This computational notebook concerns binders to spore-associated protein A from Streptosporangiales.

Target sequence: MSLRTKIQAGLTCAVITAATVMTAANPAAATGGTCGSGYNFLKSYPLKSVFSSSIPGELSIYYNSSTGKNCAITRAKAAWDGKAQNIYVSLSDGGSPAALDPPAGSSKNYRYYAGPVYKYLKGKCVYAIGYLEYGGISYSAHAYEVHCG

Starting nanobody, the first reference: QVQLQESGGGLVMTGGSLRLSCAVSGRTFILTMVAWFRQAPGKEREFVSGMNWIFGSTYSADSVKDRFTISRDKTKNTVYLQMNSLKPEDTAVYYCAAAPFFSLGTIYRPEYYDYWGQGTQVTVSS

Folding the sequences together gives this model.
């Protein structure tokens, strides 16, 4: 069981003070998948399947101009939180190695989000996969050769 | 787009073993599923064993699940089918197939696989 699958159990009980209440609001954002300071949103890609018209999640891509890094996160939409399974994100320049979450060979079953993952891609095109399963169906987004710059 | 090339077929005695290979090349980034199918003379293609390309989860037909094992070498983009305790009814052309989408209700259905190899003959003699 990963920290992400236990969000409701772990962090909400620790935050009681006014200053820590601001920090407590941040733990929900941190556990809800965030790239951290300096990352600006670029685009979201809906997770789709040819077997269903549902769109249970999205792949979101971000960029930090100070570091030249992209960040990617795959998130279930609110109606699928805890119902989605095997959430996954990858980020690369189209080659190997990709930044992955869960890592290669992992048996972790993420139910809310995967990532953040980071890759230095300044001056390069972004290749990213967002993926999840629901009701025995895979849903994916394949950002292929995007955000080149 | 995606190319699949099988190898490792041949003639083997009942009770013997073979290992089939499927080399996967091209735009492999788009794949979600790779599977083995087989077709005996006069029969339709049938699902043998498959692997989720992203997570490595495996699925096998009940008739082979105790004897055949699907696996992958990520460094070579190669999928293997280890076939043990072979029987004459395993005689068939074995095909590697791949798809960009996955559904548990359709993994055994050949029509949901977009990319196919040319096949490799496996013959199990008495």
């Amino acid at each position: 069981m990963s920290l992400r699958t236990k969000i409701q159990a772990g962090l909400t009980c620790a935050v009681i003070t006014a200053a820590t209440v601001m920090t407590a609001a941040n733990p929900a954002a941190a556990t809800g998948g965030t790239c951290g300071s300096g990352y600006n949103f670029l685009k979201s890609y809906p997770l789709k399947s040819v077997f269903s018209s549902s769109i249970p999640g999205e792949l979101s891509i971000y960029y930090n101009s100070s570091t030249g890094k992209n960040c990617a996160i795959t998130r279930a939409k609110a109606a699928w939180d805890g119902k989605a399974q095997n959430i996954y994100v990858s980020l690369s320049d189209g080659g190997s190695p990709a930044a992955l979450d869960p890592p290669a060979g992992s048996s972790k079953n993420y139910r809310y989000y995967a990532g953040p993952v980071y890759k230095y891609l300044k001056g390069k095109c972004v290749y990213a996969i967002g993926y999840l399963e629901y009701g025995g169906i895979s849903y994916s987004a394949h950002a292929y050769e995007v955000h080149c710059g | 787009q995606v190319q699949l090339q099988e190898s490792g077929g041949g003639l083997v005695m009942t009770g013997g073993s073979l290992r089939l290979s499927c080399a996967v090349s091209g735009r492999t980034f788009i794949l979600t599923m790779v599977a083995w199918f087989r077709q005996a003379p006069g029969k339709e293609r049938e699902f043998v064993s498959g692997m989720n390309w992203i997570f490595g989860s495996t699925y096998s037909a009940d008739s082979v699940k105790d004897r055949f094992t699907i696996s992958r070498d990520k460094t070579k983009n190669t999928v293997y089918l280890q076939m043990n305790s072979l029987k004459p009814e395993d005689t068939a052309v074995y095909y590697c197939a791949a798809a960009p989408f996955f559904s548990l209700g359709t993994i055994y259905r050949p029509e949901y696989y977009d990319y196919w190899g040319q096949g490799t003959q496996v013959t199990v003699s008495s």

Structures and effects on binding alike come from a prediction model and are best read as reasonable guesses, since nothing here was measured. Residues are numbered sequentially along each chain as shown.

The first design carried a single mutation in CDR3, T106L. In the T106L variant, the predicted bond with the target was weaker than in the reference. T106 had packed against the target's F51. The model could not place the variant with confidence, so there was no new contact to compare. Leucine is larger than threonine and lacks its hydroxyl, which may have suited this spot poorly. The reference stayed as it was.

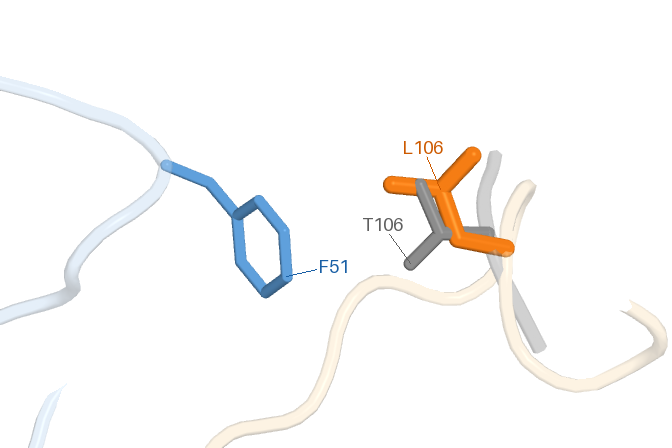
Close-up of T106L, with the old side chain in gray, the new one in orange and the target's F51 in blue. In every panel, a dashed line is a polar contact in that particular model; some don't hold up in repeat predictions, and the text doesn't count them.

The next design combined three CDR3 mutations, F101E/I107L/Y112G. Together they rendered the binder, by prediction, no more or less sticky toward the target. F101 had packed on the target's S49 and V50; E101 kept both contacts and added hydrogen bonds from its side chain to S49 and to the backbone of V50. Y112 had packed on F51, and G112, with no side chain, lost that. Position 107 had no steady contact before or after. Elsewhere, the binder's I30 gained contact with H142, including a backbone hydrogen bond. Gains and losses may have roughly cancelled. The mutations were not carried forward.

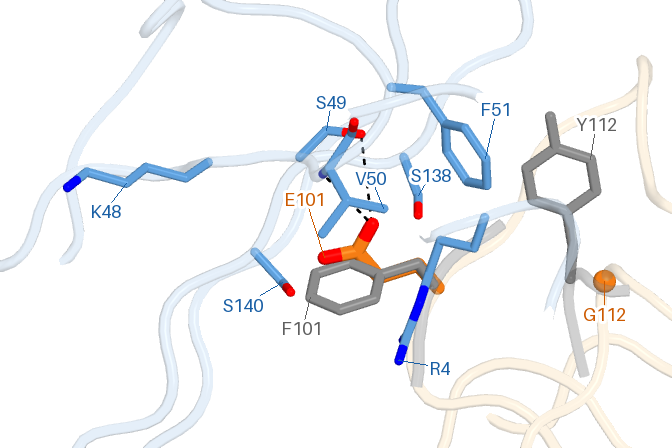
Close-up of F101E and Y112G, with target residues including S49, V50 and F51.

T32F in CDR1 was then paired with F101L in CDR3. Once T32F/F101L was introduced, the binder became neither a tighter nor a weaker one in the model's estimate. T32 had only grazed the target's Y131 and S138, whereas F32 packed on I129, Y131 and H142. L101 kept V50 but lost S49. The whole pose shifted: the binder's I30 picked up Y144, while I54 lost Y131 and F55 lost P102. The larger aromatic ring made more contact at position 32, but the losses elsewhere may have offset it. The reference was unchanged.

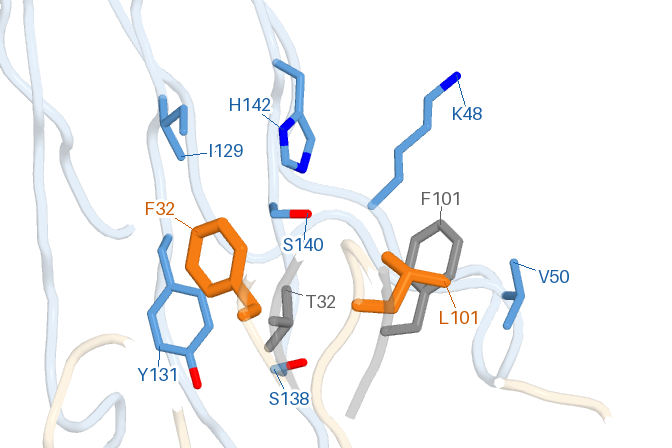
Close-up of T32F and F101L, with target residues including V50, I129, Y131 and H142.

The following design joined I54M in CDR2 to T106I in CDR3. When I54M/T106I was introduced into the reference, predicted binding to the target declined. I54 had packed on the target's Y88 and Y131, and T106 on F51. No reliable placement emerged for either new side chain. T106L had also been predicted to weaken binding, so a bulkier nonpolar residue at 106 may have contributed, but the pair does not show how much each mutation mattered. Neither was kept.

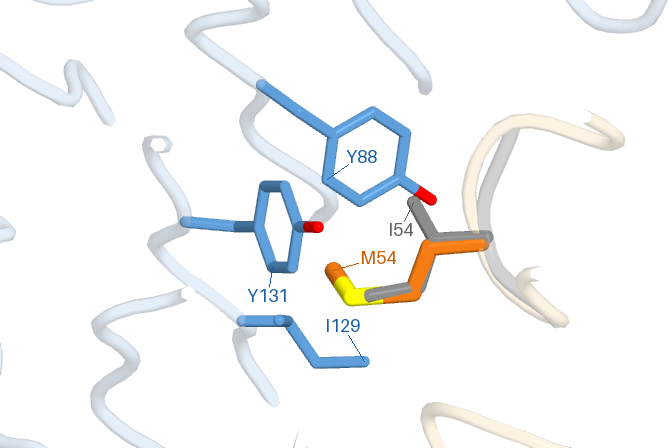
Close-up of I54M laid onto the earlier design's pose, with the target's Y88, I129 and Y131.

Two CDR3 mutations came next, F101L/S103L. I'd call F101L/S103L a predicted loser for binding the target. F101 had touched S49 and V50, and S103 had packed on F51; the variant's pose was too uncertain to show what replaced those contacts. F101L had appeared earlier, alongside T32F, without a predicted net loss. That makes the swap of small, polar serine for bulky leucine a suspect, though not a proven one. The reference stood.

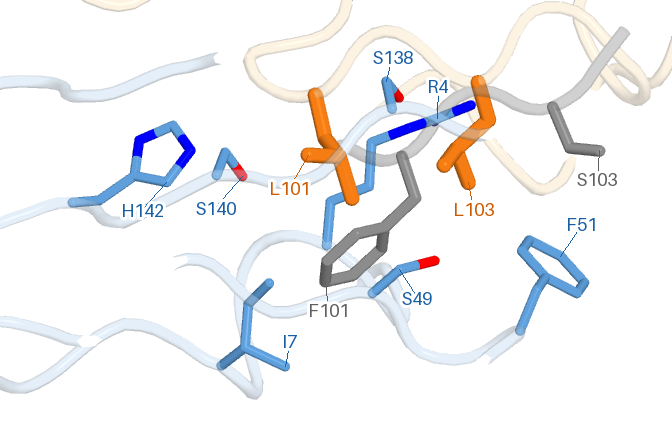
Close-up of F101L and S103L, with target residues including S49, F51 and S138.

I30H in CDR1 was then combined with Y108R in CDR3. In the I30H/Y108R variant, the predicted bond with the target was stronger than in the reference. I30 had barely met the target's H142, while H30 packed on it. Position 108 had no steady contact with either residue. The design improved even though F55 lost Y88 and F101 lost S49. An aromatic ring at position 30 may suit H142 better than isoleucine, but the contribution of R108 was not isolated. This design became the new reference.

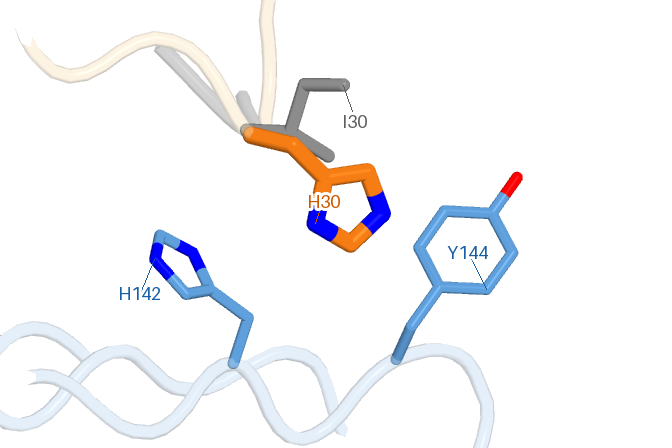
Close-up of I30H, with the target's H142 and Y144.

Three positions changed at once in the next design, H30F/F101Y/Y112H, the first in CDR1 and the others in CDR3. H30F/F101Y/Y112H rendered the binder much stickier toward the target, according to the model. F30 kept H142 and added Y144. Y101 retained F101's contacts with V50 and F51, and H112 still packed on F51, as Y112 had. The binder's F102 gained E133, while T106 lost F51. The nonpolar aromatic ring of F30 beside Y144 is a plausible source of some of the gain, but the three mutations cannot be separated. All three were carried forward in the new reference.

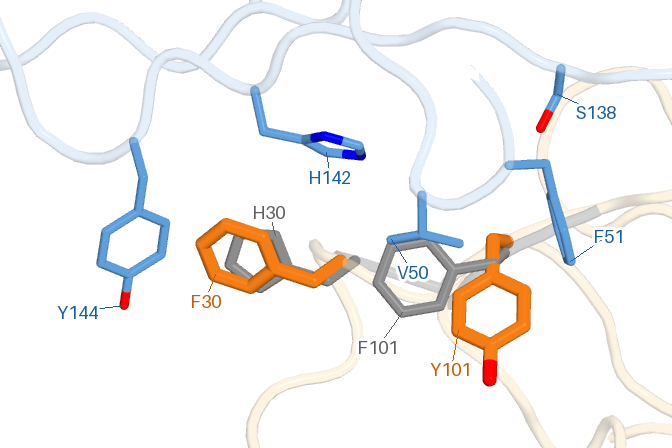
Close-up of H30F and F101Y, with target residues including V50, F51, H142 and Y144.

F29Y in CDR1 and N52F in CDR2 were tried together. Once F29Y/N52F was introduced, the binder became a far weaker one by prediction. F29 had packed across the target's Y127, I129, H142, A143 and Y144, and N52 had hydrogen-bonded to Y131. The model gave no trustworthy pose for the variant. Phenylalanine's side chain cannot form an ordinary hydrogen bond as asparagine's can, so losing the link to Y131 may have hurt; the added hydroxyl at position 29 was not tested separately. The reference remained in place.

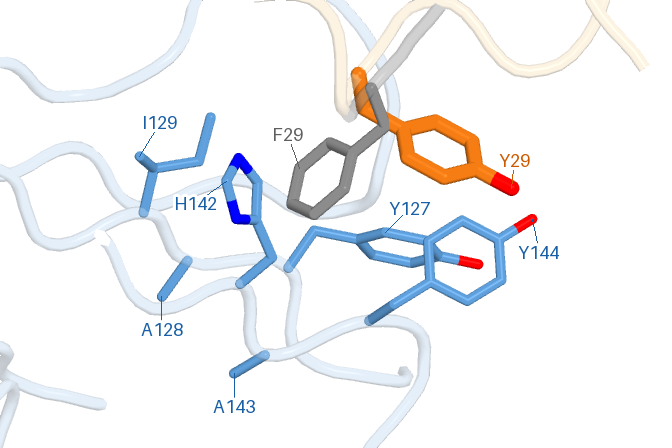
Close-up of F29Y laid onto the earlier design's pose, with target residues including Y127, I129, H142 and Y144.

F55V, in CDR2, was tested alone. When F55V was introduced into the reference, predicted binding to the target improved by a large margin. F55 had packed on the target's N86 and P102; V55 gave those up and packed on Y131 instead. The smaller nonpolar side chain may simply fit better here, though the modest exchange of contacts does not fully explain so large an effect. V55 became part of the new reference.

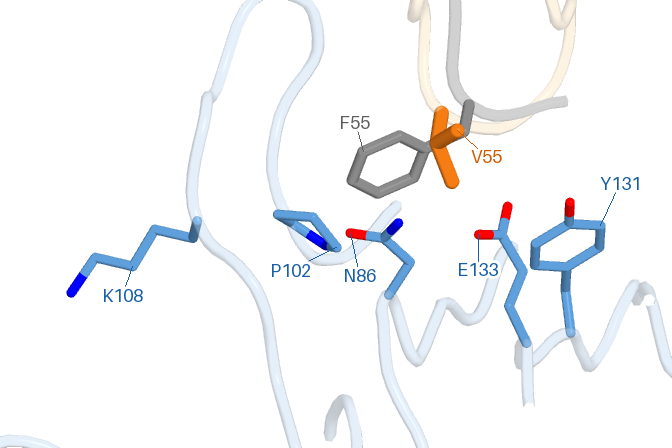
Close-up of F55V, with target residues including N86, P102 and Y131.

The next design made two CDR3 mutations, F102Y/R109K. I'd call F102Y/R109K neutral for binding the target, as far as the model can tell. F102 had packed on E133, G136 and S138, with hydrogen bonds from its backbone to S138. Y102 kept all of these and added I137. Position 109 made no steady contact as arginine or lysine. Tyrosine retains phenylalanine's aromatic ring, which may be why little changed. The reference was kept.

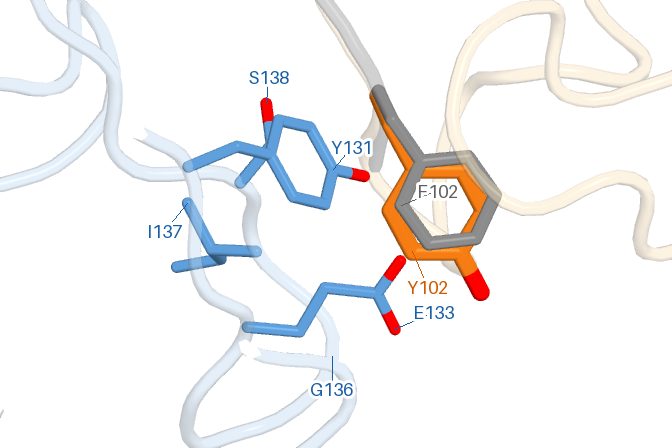
Close-up of F102Y, with the target's Y131, E133, G136, I137 and S138.

I107L/R109K followed, also in CDR3. In the I107L/R109K variant, the predicted bond with the target was as strong as in the reference. Neither position had a steady contact with the target before or after. Both exchanges were also conservative, nonpolar for nonpolar and positive for positive, so a small effect is unsurprising. Neither mutation was adopted.

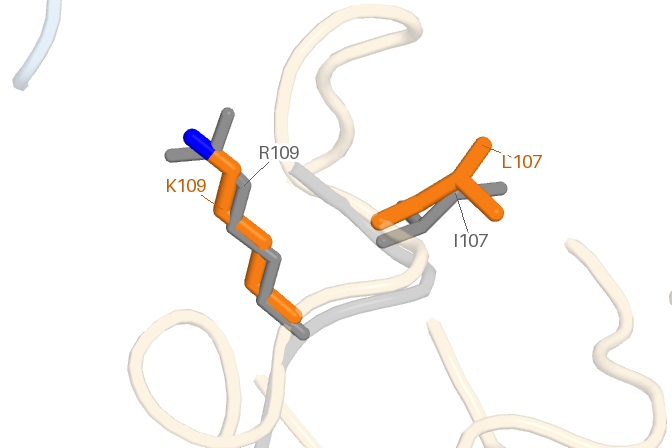
Close-up of I107L and R109K, with no target residue close enough to be drawn.

F102Y was then examined on its own. The single mutation F102Y rendered the binder no more or less sticky toward the target in the prediction. Y102 again held E133, G136 and S138, kept the backbone hydrogen bonds to S138, and added contact with I137. The extra contact brought no visible gain, so either aromatic residue seems acceptable here. The reference kept F102.

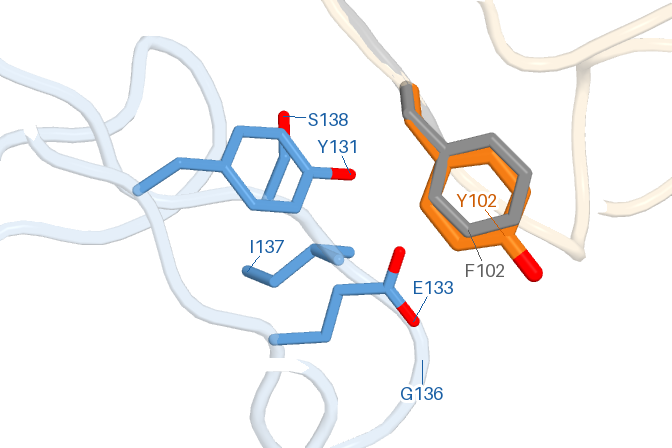
Close-up of F102Y alone, with the target's Y131, E133, G136, I137 and S138.

The next design put F29A in CDR1 together with Y101F/F102Y in CDR3. Once F29A/Y101F/F102Y was introduced, the binder became a far weaker one, by the model's reckoning. F29 had packed on Y127, A128, I129, H142, A143 and Y144. A29 packed only on Y144, though its backbone hydrogen-bonded to H142 and Y144. F101 kept V50 and F51, Y102 kept its main contacts, and N52 gained a hydrogen bond to E133. F102Y alone had been neutral, so the loss of the large ring at 29 is the likeliest cause, although Y101F was not isolated. The reference did not change.

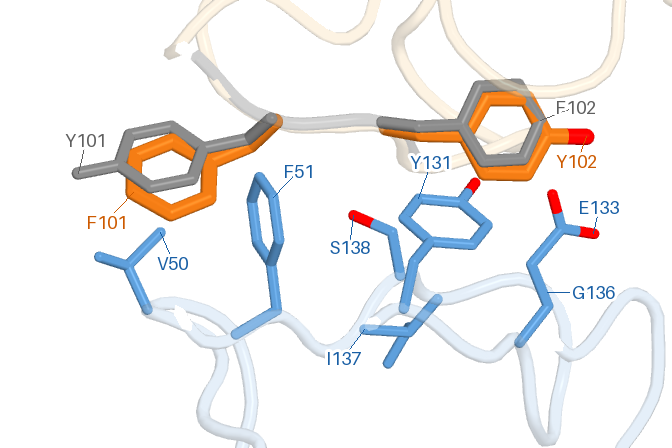
Close-up of Y101F and F102Y, with target residues including V50, F51, E133 and S138.

Two neighboring CDR1 residues were exchanged in F29L/F30H. When F29L/F30H was introduced into the reference, predicted binding to the target declined sharply. L29 kept Y144 but lost F29's other packing contacts, touching G94 instead. H30 kept Y144 but no longer packed on H142. Both residues formed backbone hydrogen bonds to Y144, which evidently did not compensate in the model. Leucine is nonpolar but not aromatic, which may matter at position 29; the pair leaves the shares unresolved. Both phenylalanines stayed.

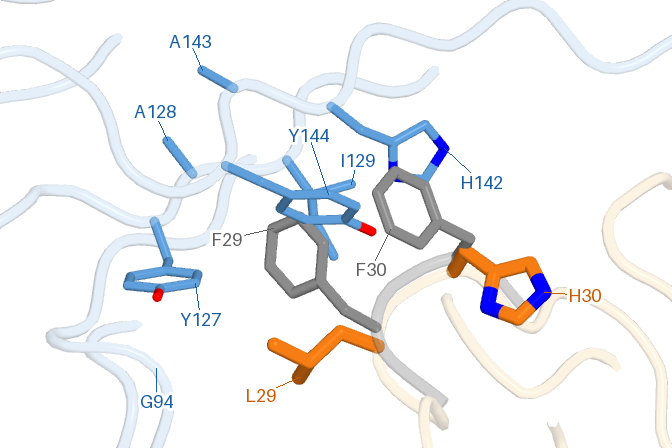
Close-up of F29L and F30H, with target residues including G94, Y127, I129, H142 and Y144.

I54F in CDR2 was tested alone. I'd call I54F a clear loser for binding the target, on the model's prediction. I54 had packed on Y88 and Y131; F54 kept both and added I129. N52 also gained a hydrogen bond to E133, and V55 gained N86. The contacts therefore do not explain the drop. Phenylalanine's greater size may carry a cost that a contact tally misses. I54 was retained.

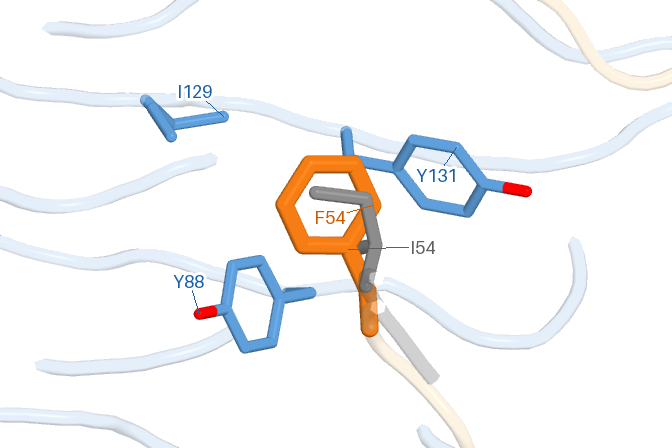
Close-up of I54F, with the target's Y88, I129 and Y131.

S103I and H112V, both in CDR3, were introduced together. In the S103I/H112V variant, the predicted bond with the target was far weaker than in the reference. S103 had packed on F51, which H112 only brushed. The variant had no dependable pose, so its contacts could not be read. Both changes replaced a polar side chain with a nonpolar one, which may not suit this edge of the interface, but neither was isolated. The reference was left intact.

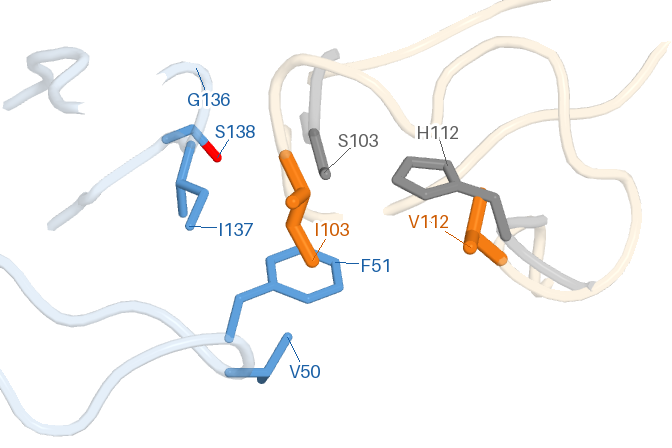
Close-up of S103I and H112V laid onto the earlier design's pose, with target residues including V50, F51 and S138.

The overall best was therefore the design that F55V produced. It differs from the start by I30F, F55V, F101Y, Y108R and Y112H, and its predicted binding is far stronger.

Best design: QVQLQESGGGLVMTGGSLRLSCAVSGRTFFLTMVAWFRQAPGKEREFVSGMNWIVGSTYSADSVKDRFTISRDKTKNTVYLQMNSLKPEDTAVYYCAAAPYFSLGTIRRPEHYDYWGQGTQVTVSS

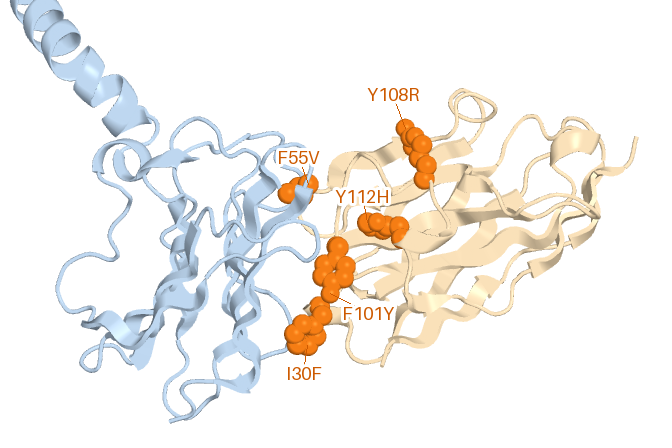
The whole final complex, with the target in pale blue, the binder in pale orange and the side chains that differ from the start as orange spheres.

For this target, the predictions favor a binder that sets aromatic and compact nonpolar side chains against the patch around Y88, Y127, I129, Y131, H142 and Y144. Binder position 29 is best kept as phenylalanine: designs with alanine, leucine or tyrosine there all fell far behind, though always with other mutations present. Phenylalanine at 30 is favored beside H142 and Y144, again from combined changes. Position 52 suits asparagine, which hydrogen-bonds to Y131; its replacement was tested only in a pair. Isoleucine is preferred at 54, where phenylalanine alone was costly, and valine at 55, where it clearly outdid phenylalanine.

In CDR3, position 102 accepts phenylalanine or tyrosine while its backbone holds S138, and L104 adds a backbone hydrogen bond to G136, though it was never varied. Tyrosine at 101 sits well against V50 and F51, but that position tolerated other residues in mixed designs. Near F51, the predictions favor keeping serine at 103 and threonine at 106. Leucine at 106 weakened binding by itself, while the case against bulky nonpolar residues at 103 rests on pairs. Positions 107 and 109 touch nothing steadily and allow conservative changes. The main thing to avoid is adding bulk merely to gain contacts: I54F gained them and still lost ground.